Engineer: The target is HigA, the antidote protein of an Enterobacterales addiction module, and the binder is a nanobody, numbered sequentially along its chain.
Target sequence: MSTEKSEPTTVGEMLNEEFLIPLNISPNELAALMGTSHERIRLIIENGQRLTPEEAMLFSEIFSTDVLFWTRLQKIHDAWASK
Starting nanobody: QVQLVESGGGLAQAGGSLRLSCAASGRTGSIHIMAWFRQPPGKEREFVAAGYLGFAYTYYADSVKGRFTISRDNAKNTVYLQMNSLKPEDTAVYYCAALARNYSGPRPVDAYWGQGTQVTVSS

A model of the two together, with the target as the first chain:
Amino acid sequence: MSTEKSEPTTVGEMLNEEFLIPLNISPNELAALMGTSHERIRLIIENGQRLTPEEAMLFSEIFSTDVLFWTRLQKIHDAWASK
Amino acid sequence: QVQLVESGGGLAQAGGSLRLSCAASGRTGSIHIMAWFRQPPGKEREFVAAGYLGFAYTYYADSVKGRFTISRDNAKNTVYLQMNSLKPEDTAVYYCAALARNYSGPRPVDAYWGQGTQVTVSS
């Protein structure tokens, strides 16, 4: 039986759709909170770039998610993309 | 529930200083991020400064780096914004904001905002 599915949510989609927009936090504001550039956050959201381990930890602290939430999401999308 | 009240705004001259305060009440133990934003006349709200991880990490907008400092007094549940070398461009309503953990809601955080305090810097 195939377990193949449509493209899973990217980390950037989850960040933007489920956290930034509902909390009324702009990408520029998030970049400031993380001590990174607006461009870096744009690449994550718009270009689907992968998080570094440090970035995943910061997301979990800022958004009070489980420490592995972001890394698991990323791994799911990575597995889809390798097919 | 968290309530935030700003104070310390007012009139200053260019080159002067002001210290803003943000007093937090309610479930303050759930707060993990405190931030300052401002809304200049006729412009959109913009980020000023933030602190998290017990203020082990602090971040500033480029326009205020080296002039503004965010700090806290845990005993008073109060966050401060020390504003030095003020410029007319710093004129705005300043808002305190908090992100607080919410284990019961549809997402693990909620955002709270104060009512704002006016800062006016004359040239």
Where is the site?

Analyst: It is a mostly helical surface, taking in target residues between Glu18 and Gly35 and between Leu58 and Thr65. All structures and binding effects here are computed, not measured. Each mutant is compared with the parent sequence, the best design so far.

Engineer: What does A111V in CDR3 do?

Analyst: It is predicted to weaken binding. Neither the start nor this mutant has a reliable pose, so contacts cannot say why. Ala111 stays.

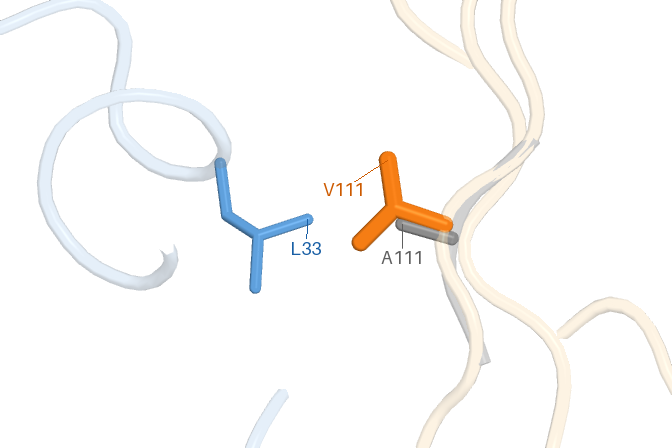
A111V near target Leu33, with the old binder laid onto the new pose (old side chain gray, new orange, target residues blue). Throughout, dashed lines are the polar contacts of just the one model drawn; the text follows the consensus of the predictions, so the two can differ.

Engineer: And R107Y with V109I, also in CDR3?

Analyst: Predicted binding is reduced. The pose remains uncertain and the two effects cannot be separated, so both replacements are dropped.

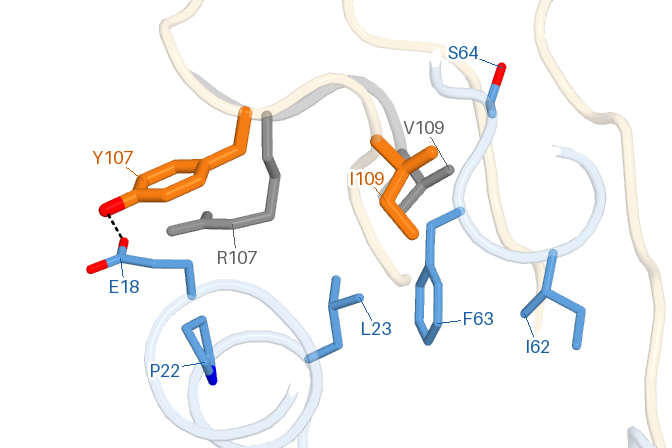
R107Y and V109I with target Glu18, Pro22, Leu23 and Phe63.

Engineer: What about Y59M in CDR2?

Analyst: Predicted affinity increases. A credible pose appears, with Met59 against target Gly35. A flexible side chain may fit that exposed backbone better than a rigid ring. This becomes the parent sequence.

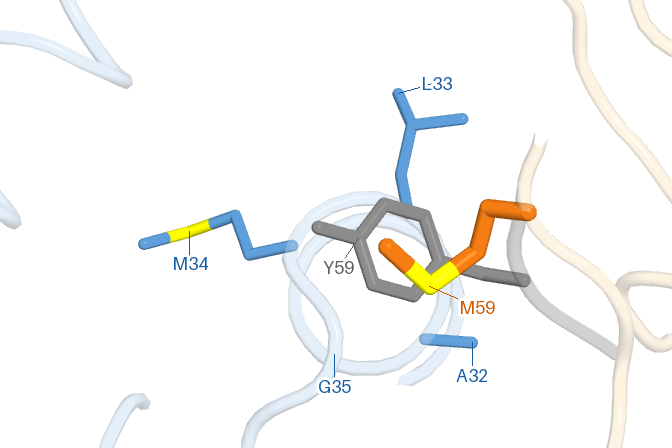
Y59M with target Ala32, Leu33, Met34 and Gly35.

Engineer: How does L99Y in CDR3 fare?

Analyst: It gives a large predicted loss and is discarded. Leu99 grazes target Ile25 and Ile62, while the mutant has no dependable pose. Tyrosine's hydroxyl may lack a partner among these nonpolar neighbours.

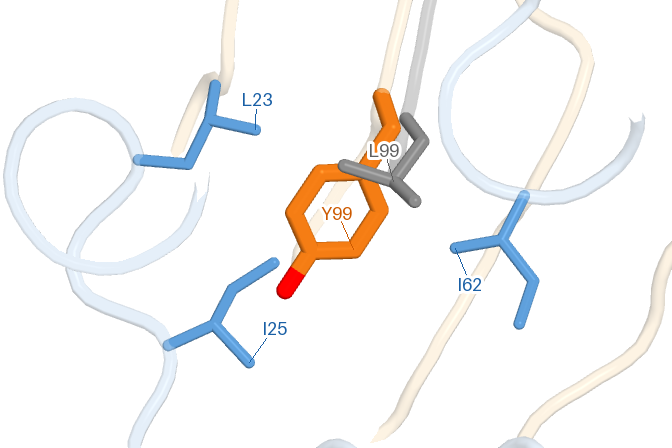
L99Y with target Leu23, Ile25 and Ile62.

Engineer: And R101F in the same loop?

Analyst: Predicted binding is essentially unchanged. Arg101's hydrogen bond to target Ser64 gives way to ring packing, and binder His32 loses its bond to the target's Ile62 backbone. The packing may offset those losses. Arg101 stays.

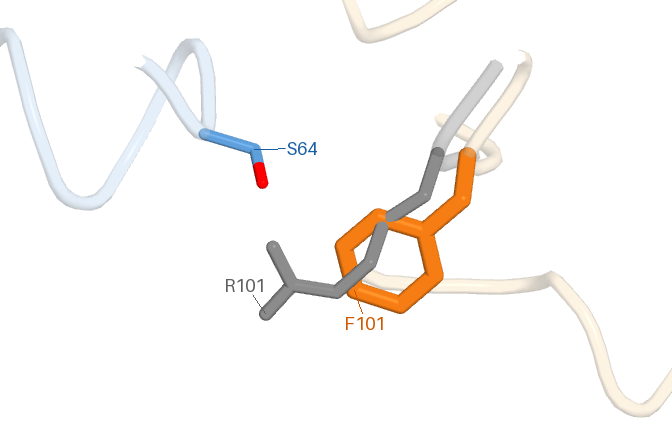
R101F with target Ser64.

Engineer: What happens with L99F?

Analyst: It is predicted to strengthen binding, and is kept. Phe99 packs against target Ile25 and Ile62, which leucine only brushes, suggesting that the larger nonpolar ring fills spare room. Binder Val109 also gains packing on target Phe19, though Arg101 loses its bond to target Ser64.

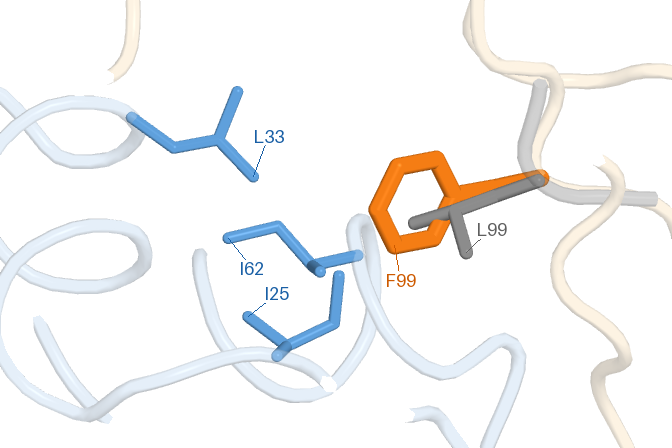
L99F with target Ile25, Leu33 and Ile62.

Engineer: What does Y57K in CDR2 do?

Analyst: It brings a predicted gain and joins the parent sequence. Tyr57 has no consistent target contact, whereas Lys57 just reaches target Leu58 and Glu61. Attraction to the acidic glutamate is a plausible reason.

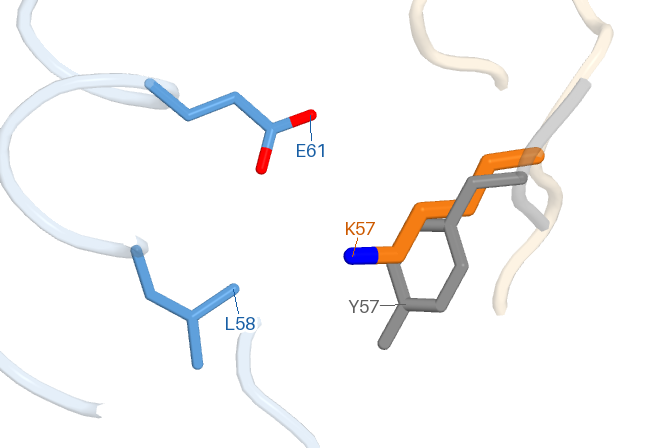
Y57K with target Leu58 and Glu61.

Engineer: And A50V with L53V?

Analyst: Predicted affinity decreases, so neither is kept. Val50 presses on target Leu33 where alanine only grazes it, and position 53 still skims target Glu61. Binder Phe37 and Met59 gain packing, but Tyr52 loses its packing on Leu33. Crowding is possible, though either replacement could be responsible.

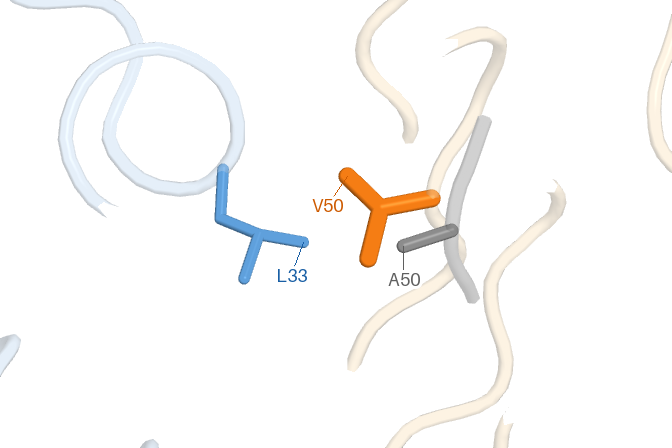
A50V with target Leu33.

Engineer: What about K57L with M59Y?

Analyst: The predicted loss is large, and both are rejected. Lys57's light contact with target Glu61 and Met59's with target Ala32 through Gly35 give way to an uncertain pose. The pair removes a charge and restores the earlier tyrosine, and either may hurt.

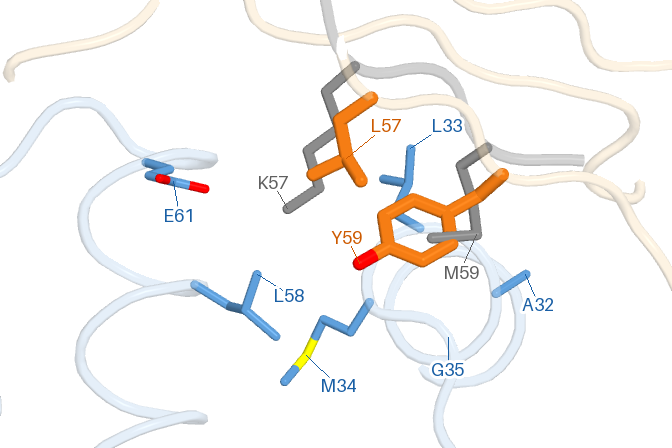
K57L and M59Y with target Ala32 through Gly35, Leu58 and Glu61.

Engineer: How about G29S in CDR1 with Y52F in CDR2?

Analyst: Predicted binding is improved, and both are carried forward. Position 29 makes no lasting contact either way. Phe52 still packs on target Leu33, but lacks tyrosine's hydrogen bond to that residue's backbone and its packing on target Ile62. These contacts do not explain the gain, and neither replacement can be credited alone.

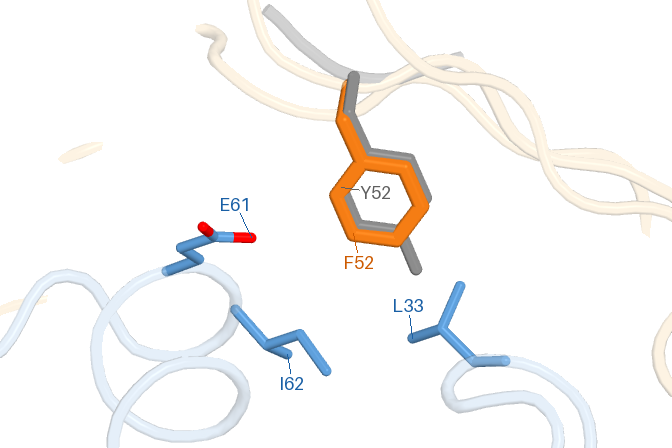
Y52F with target Leu33, Glu61 and Ile62.

Engineer: And A50W?

Analyst: It is predicted to weaken binding sharply. Ala50 sits just in reach of target Leu33, and with tryptophan no reliable pose remains. There is probably too little room, so alanine stays.

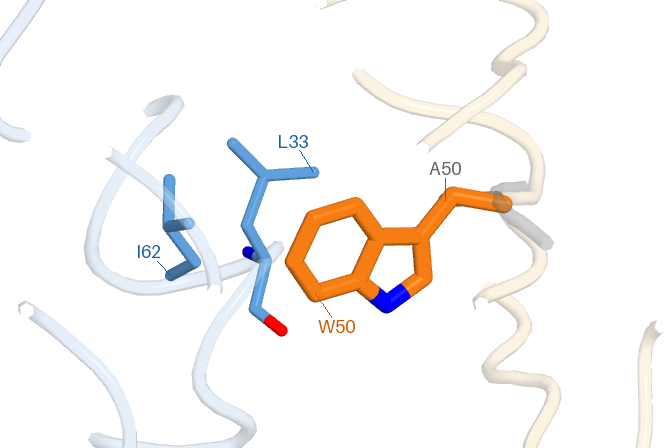
A50W with target Leu33 and Ile62.

Engineer: What do R101L and D110E do in CDR3?

Analyst: Predicted affinity falls steeply, and both are dropped. The positions still only brush target Ser64 and Leu23, respectively. Elsewhere, binder His32 loses hydrogen bonds to target Ile62 and Ser64, and Phe99 loses packing on target Leu33, while Phe37 gains it on target Ile25. The harm may be indirect, through the loop's shape.

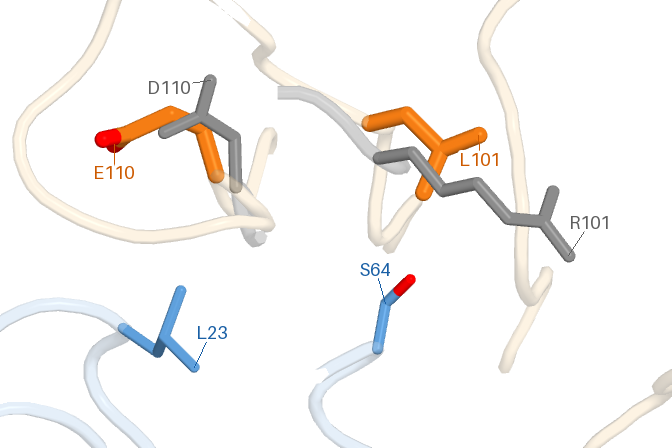
R101L and D110E with target Leu23 and Ser64.

Engineer: What about F99Y?

Analyst: A large predicted loss follows, so Phe99 stays. Its packing among target Ile25, Leu33 and Ile62 is replaced by an uncertain pose. Only a hydroxyl is added, which suggests that this hydrophobic patch cannot accommodate it.

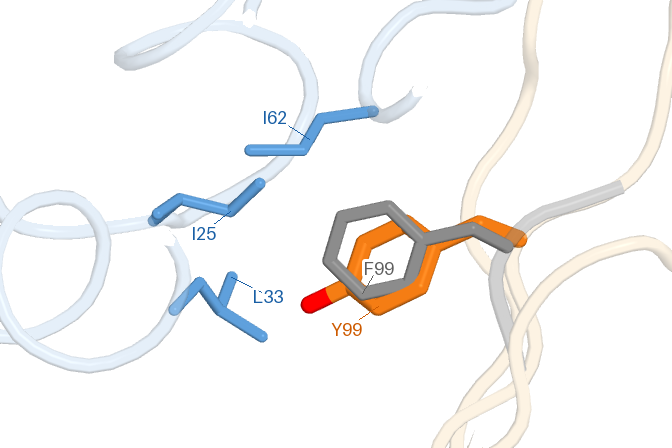
F99Y with target Ile25, Leu33 and Ile62.

Engineer: And R107N?

Analyst: Predicted binding is reduced. Arg107 hydrogen-bonds to the backbone of target Glu18 and lies against Pro22, while asparagine, probably too short, hardly reaches either. Added packing by binder Phe37 and Phe52 does not compensate, and arginine stays.

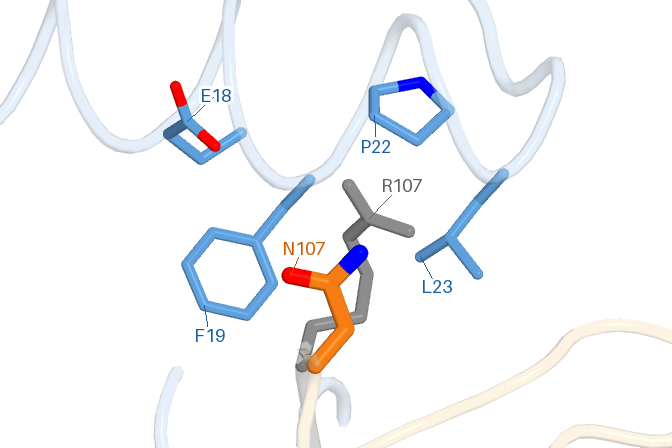
R107N with target Glu18, Phe19, Pro22 and Leu23.

Engineer: How does H32T in CDR1 fare with D110S?

Analyst: Predicted affinity is about the same, and the parent sequence stands. His32 hydrogen-bonds to target Ser64 and the backbone of Glu61 and Ile62, whereas threonine makes only faint contact. Position 110 still grazes target Leu23, and binder Phe52 gains packing on target Ile62. Those bonds may be dispensable, or their loss offset.

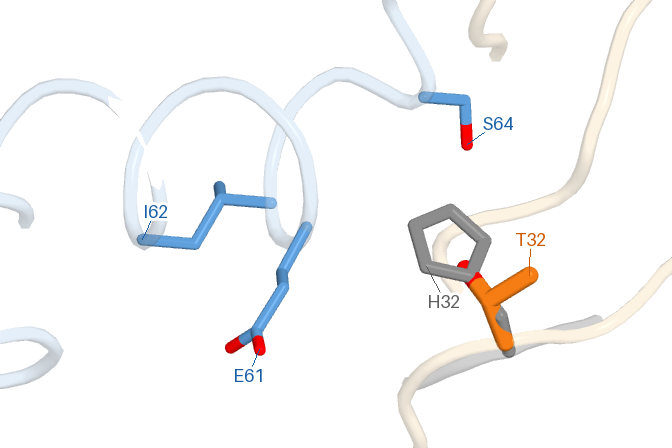
H32T with target Glu61, Ile62 and Ser64.

Engineer: What happens with F99W?

Analyst: It is predicted to weaken binding greatly and is not kept. Trp99 retains packing on target Ile25 but not Leu33 or Ile62, and binder Val109 loses its packing on target Phe19. The double ring seems too bulky to seat properly.

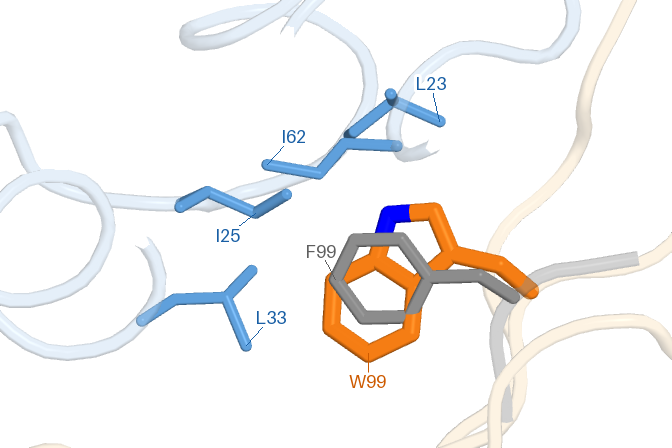
F99W with target Leu23, Ile25, Leu33 and Ile62.

Engineer: And I33Q in CDR1?

Analyst: Predicted binding is much reduced, so isoleucine stays. Binder Ile33 packs on target Ile62, and the mutant has no trustworthy pose. A polar amide likely suits that hydrocarbon contact poorly.

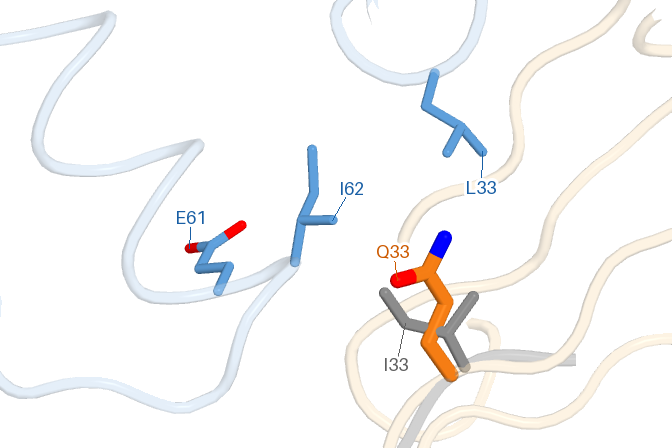
I33Q with target Leu33, Glu61 and Ile62.

Engineer: What about V109W?

Analyst: It gives a large predicted loss and is discarded. Val109 nestles among target Phe19, Leu23 and Phe63, while tryptophan leaves the pose unresolved, probably by overfilling that space.

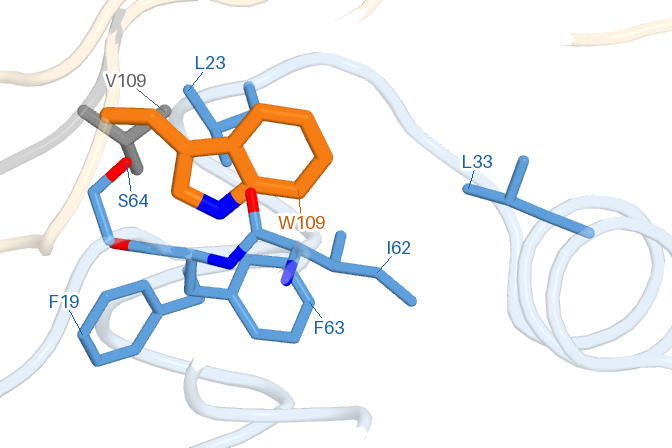
V109W, laid onto the earlier design's pose, with target Phe19, Leu23 and Phe63.

Engineer: What does A111V do in the current parent sequence?

Analyst: Predicted affinity increases, and it is kept. Both residues pack on target Leu23, but valine offers more nonpolar surface. Binder Met59 gains packing on target Leu33 and Gly35, while Phe99 loses it on target Ile25. The same replacement is a predicted loss in the starting design, so its value may depend on an established pose.

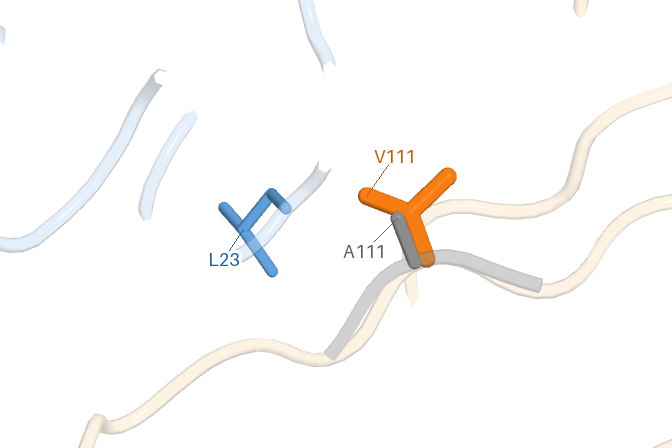
A111V with target Leu23.

Engineer: Which design is best overall?

Analyst: That mutant, which carries G29S, Y52F, Y57K, Y59M, L99F and A111V. Its predicted binding is far better than the start's, and its modelled interface is confident.
Final sequence: QVQLVESGGGLAQAGGSLRLSCAASGRTSSIHIMAWFRQPPGKEREFVAAGFLGFAKTMYADSVKGRFTISRDNAKNTVYLQMNSLKPEDTAVYYCAAFARNYSGPRPVDVYWGQGTQVTVSS

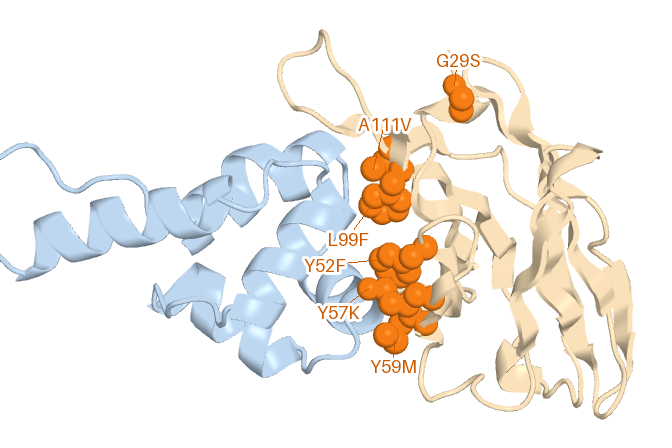
The final complex, target pale blue and binder pale orange, with side chains that differ from the start as orange spheres.

Engineer: What does this target want from a binder?

Analyst: The predictions favor closely fitted nonpolar side chains. Binder Ile33, Phe52 and Phe99 cover the patch formed by target Leu33 and Ile62, with flexible Met59 against Leu33 and Gly35. Compact valines at 109 and 111 meet target Phe19, Phe63 and Leu23, alongside binder Pro108.

Long, positive side chains suit the polar contacts: Lys57 forms a salt bridge with target Glu61, and Arg107 reaches the target's Glu18 backbone. Binder His32 adds hydrogen bonds, though they may be replaceable. The framework also takes part, untested by any replacement: Arg45 pairs with target Glu29, and Phe37, Phe47 and Trp113 add packing.

The predictions disfavor tryptophan at binder positions 50, 99 and 109, tyrosine at 99, glutamine at 33 and shortening Arg107 to asparagine.